# A minibinder against a bacterial phosphoesterase

A tyrosine, with an aromatic ring and a hydrogen-bonding hydroxyl, marks this site on a phosphoesterase from an Erysipelotrichia bacterium. Around it lie hydrophobic strands and acidic loops. Every structure and binding outcome here comes from computation, with no measurement behind it.

Target sequence: MVNYTKIVVMSDSHGYSGNVYFVMDKEKDAHYMFHLGDVCDWPDIFDDLVIIKGNNDYFDLPDKIVTEIAGLRFFLIHSHRQSGFNLKNRLVDLAKENDCDIVLYGHTHMYNDEFVDGIRLLNPGSLYYNRDRSDIGYMIIEIFDDKKYTVTRKFL

Starting binder: RIVVEVRTPAGVRELRAAAAESKDDTVVVRFLPRSGTRPPQTVYFSGSEAVSPSFRRILLRMLRRVQR

A model of the two together, with the target as the first chain:
Amino acid sequence: MVNYTKIVVMSDSHGYSGNVYFVMDKEKDAHYMFHLGDVCDWPDIFDDLVIIKGNNDYFDLPDKIVTEIAGLRFFLIHSHRQSGFNLKNRLVDLAKENDCDIVLYGHTHMYNDEFVDGIRLLNPGSLYYNRDRSDIGYMIIEIFDDKKYTVTRKFL
Amino acid sequence: RIVVEVRTPAGVRELRAAAAESKDDTVVVRFLPRSGTRPPQTVYFSGSEAVSPSFRRILLRMLRRVQR
Repeated sequence: MVNYTKIVVMSDSHGYSGNVYFVMDKEKDAHYMFHLGDVCDWPDIFDDLVIIKGNNDYFDLPDKIVTEIAGLRFFLIHSHRQSGFNLKNRLVDLAKENDCDIVLYGHTHMYNDEFVDGIRLLNPGSLYYNRDRSDIGYMIIEIFDDKKYTVTRKFL
Repeated sequence: RIVVEVRTPAGVRELRAAAAESKDDTVVVRFLPRSGTRPPQTVYFSGSEAVSPSFRRILLRMLRRVQR
């Protein structure tokens, strides 16, 4: 039997929790769901959503998470404390310090998928407003056998 | 390095923060799904994170996902 893991990644919904619910319902077959910060709502209203603290969140939430799923090791962070000219280099450093393959980050309101120094940097963009004016969206990571995986951008 | 396997017949009250001996310790928590309908998840915490209220809440949310 082929192993299969589906992860949904969203971010920066800024109190538009109807958009969060829409994604969670549409992708309800996913095994894991992450929100990378600036949820800007009571975290307890979301069942089974792992939420990172953003710069506009005032509830007790983790500033970062290091987690391994299906052989891939993820570093989850909003990145507001790393923002600026050296953002990507700082994210790569955090990933290397924590032996991570992939960084999932938010804050910038811009979709990103790129490799920097062997580390994959992934930002799903915003569920509220993207600075590049692209449609609001999220990201799906699908992991198969032998750590083969795909990353797909989805729009609302 | 301390490894904690979390097995919960009744949920969150079976969870324990790993005893960290220094801030340099790494606490490894493995979430083992009840039915095998999803893969296990491993989460890595520092000793200081492991004793925080955030640690418990994150573990509780992850446990709900794994136990479905």

The tyrosine is the target's Y32. The 68-residue binder meets the site mainly through a loop, its third strand and its third helix. All replacements are in the binder, and each mutant is made from, and compared with, the best design so far.

## 1. Positions 4, 44 and 65

The replacements are V to A at position 4, Y to R at 44 and R to Q at 65. V4 has no lasting target contact. Strand residue Y44 pairs backbones with target V66, touches R73 and hydrogen-bonds to E68. Helical R65 touches target M33 and D48 and bonds to the backbones of A30 and D48.

The predicted effect is strongly positive, and all three are carried forward. R44 keeps the strand pairing and hydrogen-bonds to target N98. Q65 lies against target Y32 and bonds to the backbones of M33 and D48. Its amide, both donor and acceptor, may suit that main chain, although credit cannot be divided among the replacements.

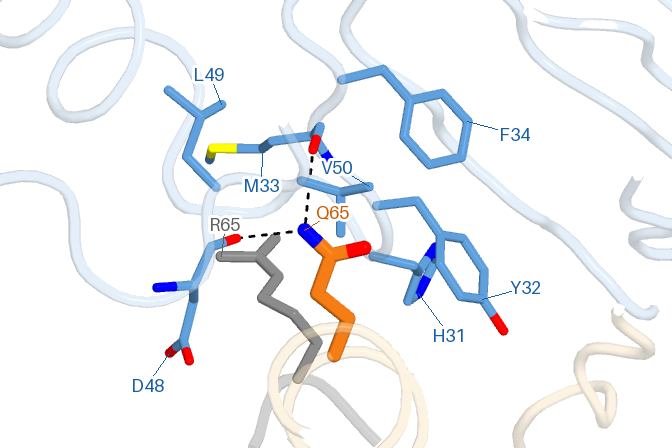
R to Q at 65 near target Y32, M33 and D48, with the old side chain gray, the new one orange and the target blue. Each close-up shows one of several predicted models, with close polar atoms joined by dashes; the text follows the consensus of the predictions, so the two can differ.

## 2. Positions 39 and 41

This mutant has P to K at position 39 and Q to A at 41. Loop residue P39 touches target T5 and A70, and its backbone bonds to Y32. Strand residue Q41 rests against target Y32 and I69 and hydrogen-bonds to T67.

The predicted effect is strongly negative, with no reliable binding arrangement. Losing proline's rigidity, glutamine's contacts or both could be responsible.

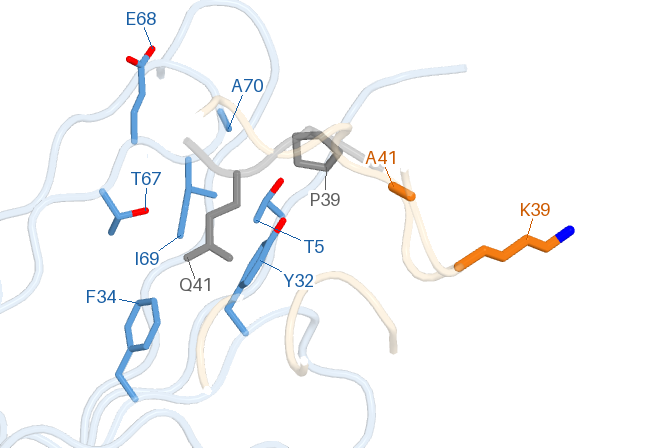
P to K at 39 and Q to A at 41, overlaid on the earlier pose near target Y32, T67 and A70.

## 3. Position 41

Here Q to A at position 41 stands alone, shortening the side chain that reaches target Y32, T67 and I69.

The predicted effect is negative. Alanine still touches Y32, but loses I69 and the bond to T67, which probably explains the decline. Because the complex still forms in the model, the lysine likely added to the previous mutant's damage.

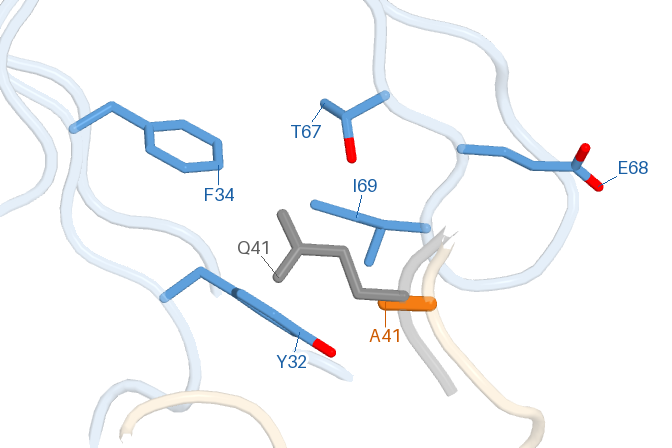
Q to A at 41 beside target Y32, T67 and I69.

## 4. Positions 38 and 65

R to H at position 38 accompanies Q to W at 65. Loop residue R38 leans on target H31, while Q65 bonds to the backbones of target M33 and D48.

The predicted effect is large and negative, leaving the binder's placement uncertain. Tryptophan is bulky and cannot reproduce the amide's bonding, but the histidine may also contribute.

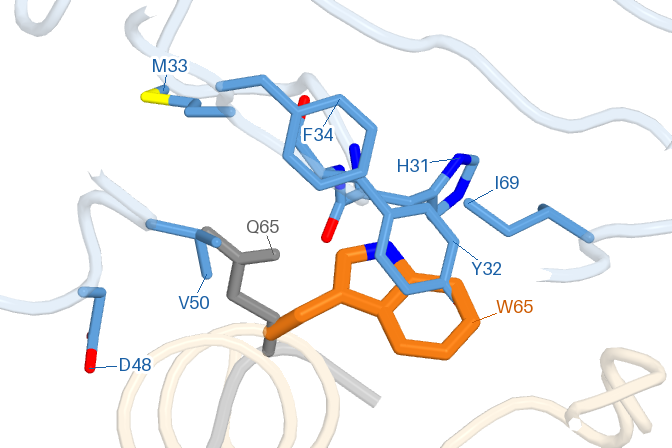
Q to W at 65, overlaid on the earlier pose near target Y32, M33 and D48.

## 5. Positions 38 and 42

The replacements are R to M at position 38, beside target H31, and T to I at 42, whose backbone bonds to target T67 and E68.

No dependable complex emerges, and the predicted effect is strongly negative. Isoleucine could in principle keep those backbone bonds, so the contacts offer no clear explanation.

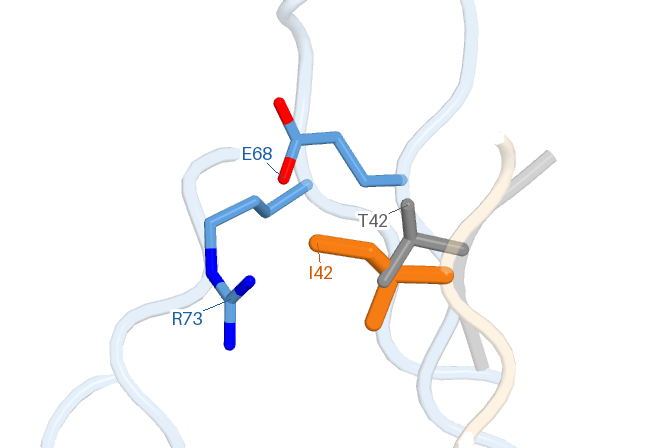
T to I at 42 near target E68 and R73.

## 6. Positions 53, 54 and 64

The third helix takes P to V at position 53, S to L at 54 and R to I at 64. P53 grazes target D60, S54 hydrogen-bonds to D60 and touches L61, and R64 forms a salt bridge with target D48.

The predicted effect is sharply negative, and the binder has no trustworthy position. Nonpolar side chains facing aspartates are a plausible cause, though none is tested separately here.

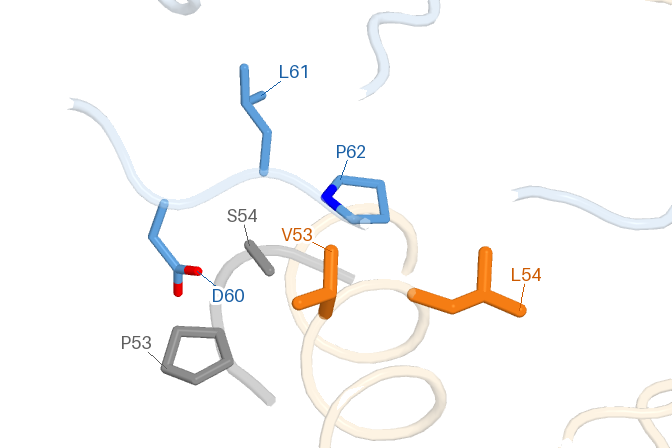
P to V at 53 and S to L at 54, overlaid on the earlier pose near target D60, L61 and P62.

## 7. Position 65

The sole replacement is Q to L at position 65, where glutamine touches target Y32 and bonds to the backbones of M33 and D48.

The predicted effect is strongly negative. Leucine retains contact only with D48. It is close to glutamine in size but cannot hydrogen-bond through its side chain, suggesting that filling this space is not enough.

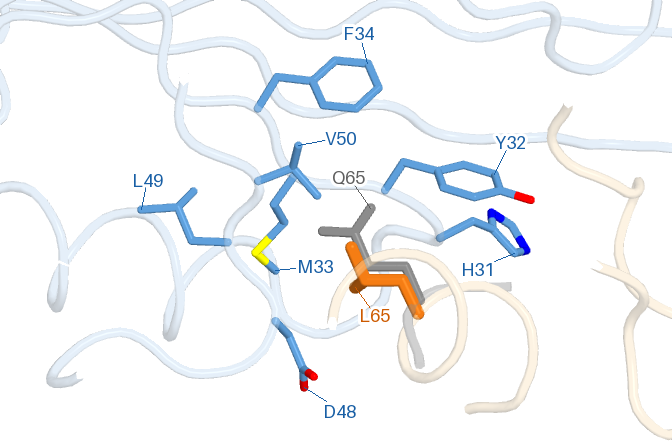
Q to L at 65 among target Y32, M33 and D48.

## 8. Positions 38, 53 and 65

This mutant combines R to S at position 38, P to V at 53 and Q to F at 65. The original residues meet target H31, D60 and the Y32, M33 and D48 patch, respectively.

The predicted effect is heavily negative, with docking unresolved. Phenylalanine lacks a polar group, as leucine does, but the other replacements cloud the interpretation.

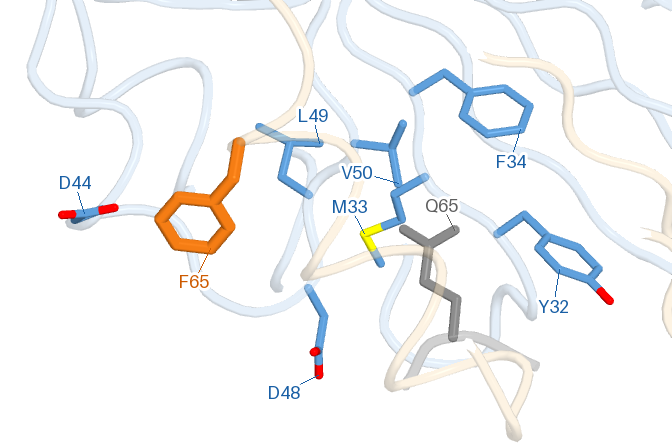
Q to F at 65, overlaid on the earlier pose near target Y32, M33 and D48.

## 9. Positions 38, 57 and 65

R to I at position 38 joins R to K at 57 and Q to T at 65. R38 touches target H31, and Q65 bonds to the target backbone at M33 and D48. Helical R57 forms a salt bridge with target D44 and bonds to the backbone of D60.

Here the predicted effect is large and negative, without a credible bound arrangement. Threonine may be too short, and lysine keeps arginine's charge without its broad hydrogen-bonding group. Individual roles remain unknown.

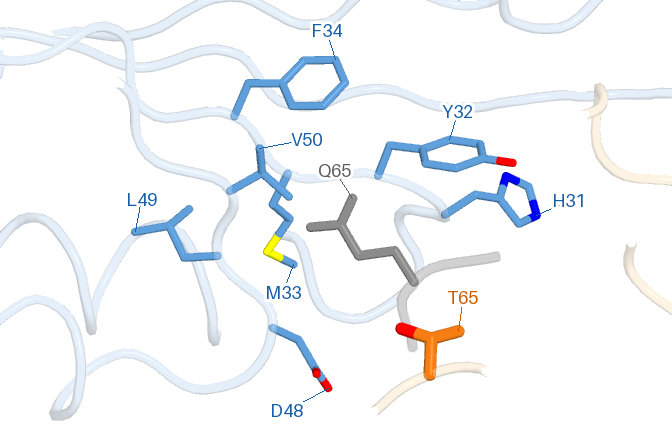
Q to T at 65, overlaid on the earlier pose near target Y32, M33 and D48.

## 10. Positions 42 and 44

The third strand receives T to P at position 42 and R to N at 44. Their backbones pair with target E68 and V66, respectively, and R44 also reaches N98.

The predicted effect is strongly negative, and the binder finds no convincing seat. Proline has no backbone NH and probably disrupts the pairing, while asparagine may fall short of N98.

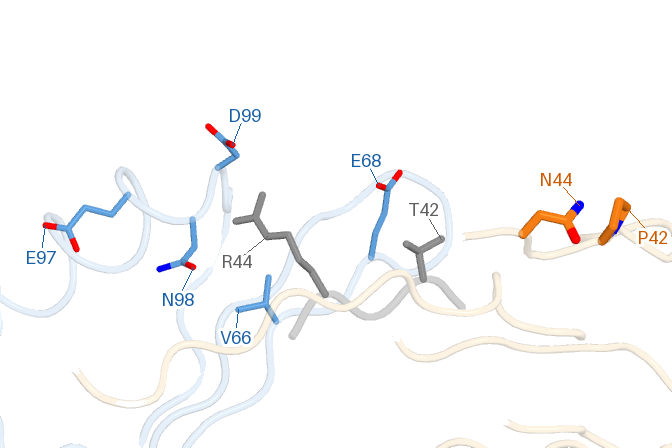
T to P at 42 and R to N at 44, overlaid on the earlier pose near target V66, E68 and N98.

## 11. Positions 54 and 56

S to A at position 54 comes with R to E at 56. S54 hydrogen-bonds to target D60, whereas its helical neighbour R56 has no persistent partner.

The binding mode becomes uncertain, and the predicted effect is strongly negative. The missing hydroxyl could matter, as could a new negative charge near an acidic surface.

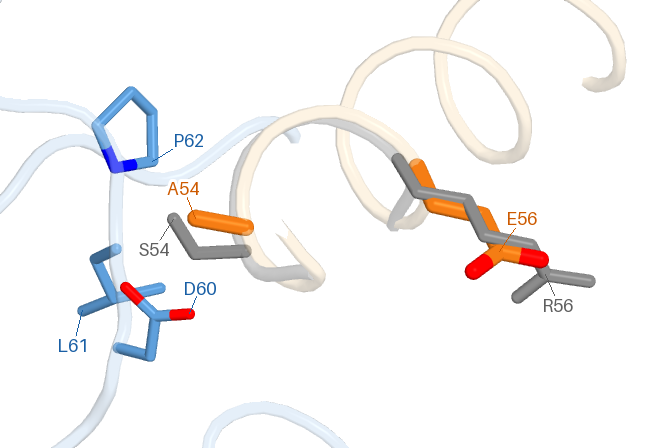
S to A at 54 and R to E at 56 near target D60, L61 and P62.

## 12. Positions 38 and 44

The replacements are R to W at position 38, next to target H31, and R to L at 44, next to target V66 and N98.

The predicted effect is sharply negative, with no well-defined complex. Leucine's side chain cannot bond to N98, and losing both positive charges may weaken attraction to the acidic target.

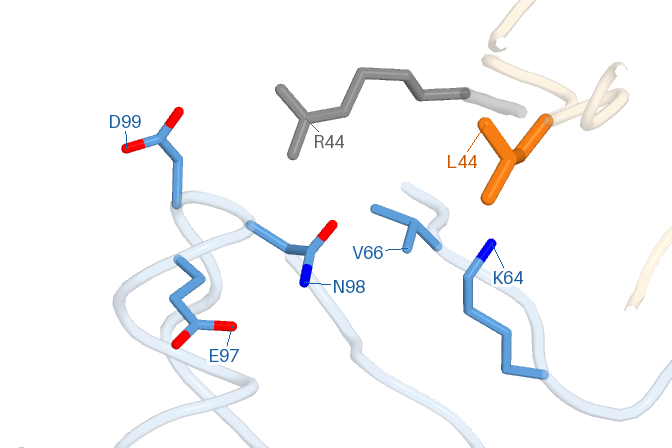
R to L at 44, overlaid on the earlier pose near target V66 and N98.

## 13. Positions 12 and 55

This mutant has V to I at position 12 and F to Y at 55. V12, in the first helix, makes no regular target contact, while F55 in the third rests on target P62.

The predicted effect is positive, and both replacements are kept. Y55 preserves the P62 contact and adds a hydrogen bond to the backbone of target K64. Elsewhere, binder S54 loses a bond to target D60, and binder R64 its salt bridge to D48. The added hydroxyl is a plausible source of the gain, though I12 may contribute.

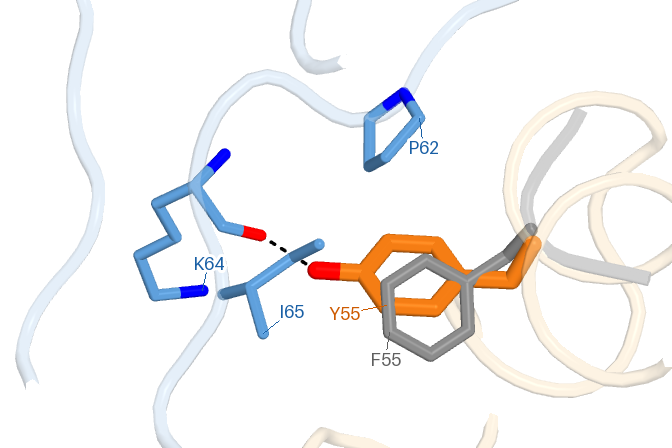
F to Y at 55 beside target P62, K64 and I65.

## 14. Positions 38 and 41

R to K at position 38 is paired with Q to R at 41. R38 touches target H31, and Q41 meets target Y32, I69 and T67.

The predicted effect is strongly negative, and placement is unreliable. Like alanine, arginine may be unable to reproduce glutamine's fit at 41, although the lysine's share is unknown.

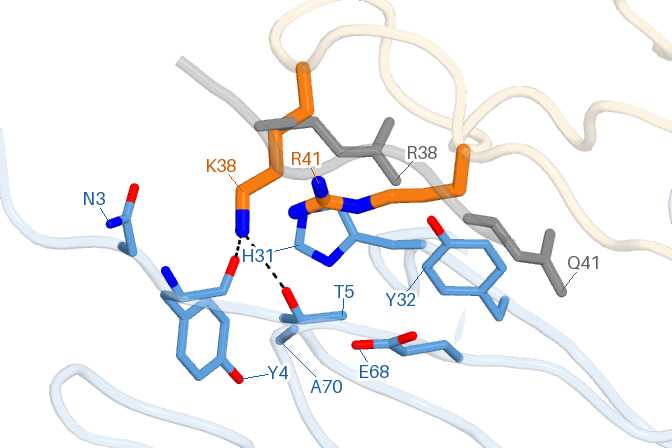
R to K at 38 and Q to R at 41 near target H31, Y32 and E68.

## 15. Position 64

The replacement is R to Y at position 64, where arginine lies against target D48.

The predicted effect is large and negative. Tyrosine finds no steady partner, and contacts with target P43, D60 and P62 disappear further along the binder's helix. A positive charge near D48 probably helps seat that helix, even without a persistent salt bridge.

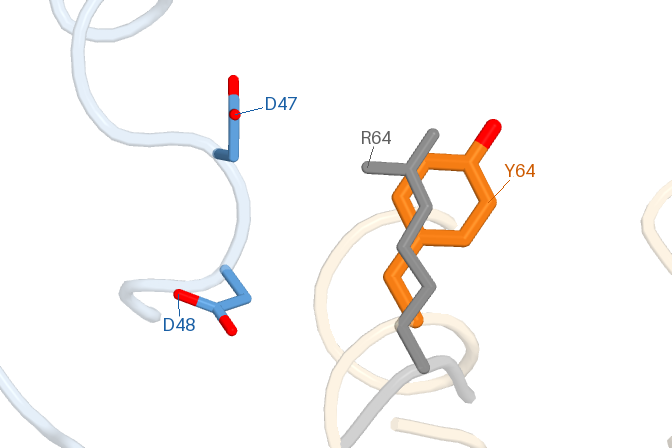
R to Y at 64 beside target D47 and D48.

## 16. Position 58

I to M at position 58 alters a helical residue nestled against target V50, I51 and P62.

The predicted effect is positive, so methionine is retained. It touches the same residues, while binder R61 gains contact with target D48 and binder R64 regains its salt bridge there. The flexible, unbranched side chain may let the helix settle more closely.

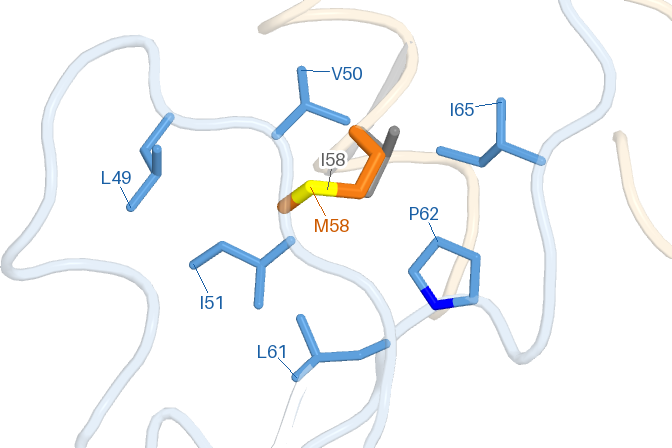
I to M at 58 among target V50, I51 and P62.

## 17. Positions 18 and 67

A to L at position 18, in the first helix, accompanies Q to N at 67, in the third. Neither original residue holds a target contact.

The predicted effect is negative, and neither replacement is kept. The new residues also lack steady partners. Binder R68 gains a salt bridge to target D48 while binder R61 loses touch with it, which does not clearly explain the result.

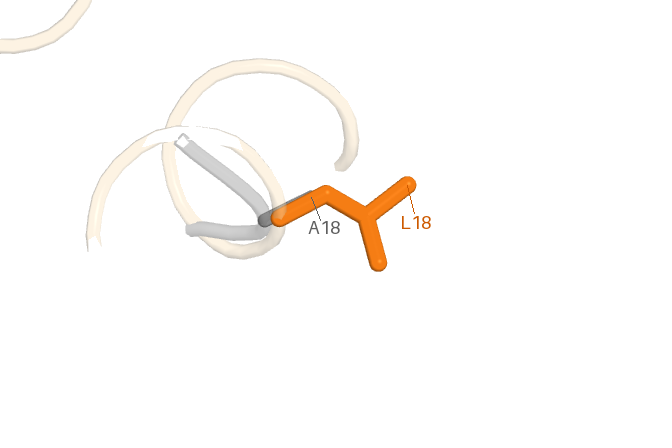
A to L at 18, with no target residue close enough to be drawn.

## What the target asks of a binder

The best design overall is mutant 16, carrying A4, I12, R44, Y55, M58 and Q65. Its modelled interface is confident, and it is predicted to bind far better than the starting design.

Final binder: RIVAEVRTPAGIRELRAAAAESKDDTVVVRFLPRSGTRPPQTVRFSGSEAVSPSYRRMLLRMLRQVQR

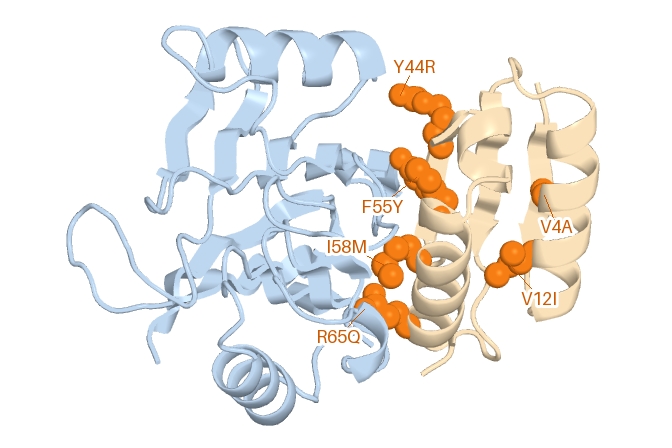
The final complex, with the target pale blue, the binder pale orange and side chains that differ from the start as orange spheres.

The predictions favor a binder strand that pairs with target V66 and E68 through positions 44 and 42, with arginine at 44 reaching N98. They favor glutamines at binder positions 41 and 65, which flank target Y32 and hydrogen-bond nearby.

Along the binder's helix, methionine at 58 suits the hydrophobic patch of target V50, I51 and P62, with M62 alongside. Tyrosine at 55 appears useful for reaching the backbone of target K64. Arginines at 57, 61 and 64 complement the acidic stretch from target D44 to D48.

The predictions disfavor alanine at 41, leucine at 65 and tyrosine at 64, each tested alone. Proline in the pairing strand and changes to binder R38 or S54 also look risky, although that evidence comes only from combined replacements.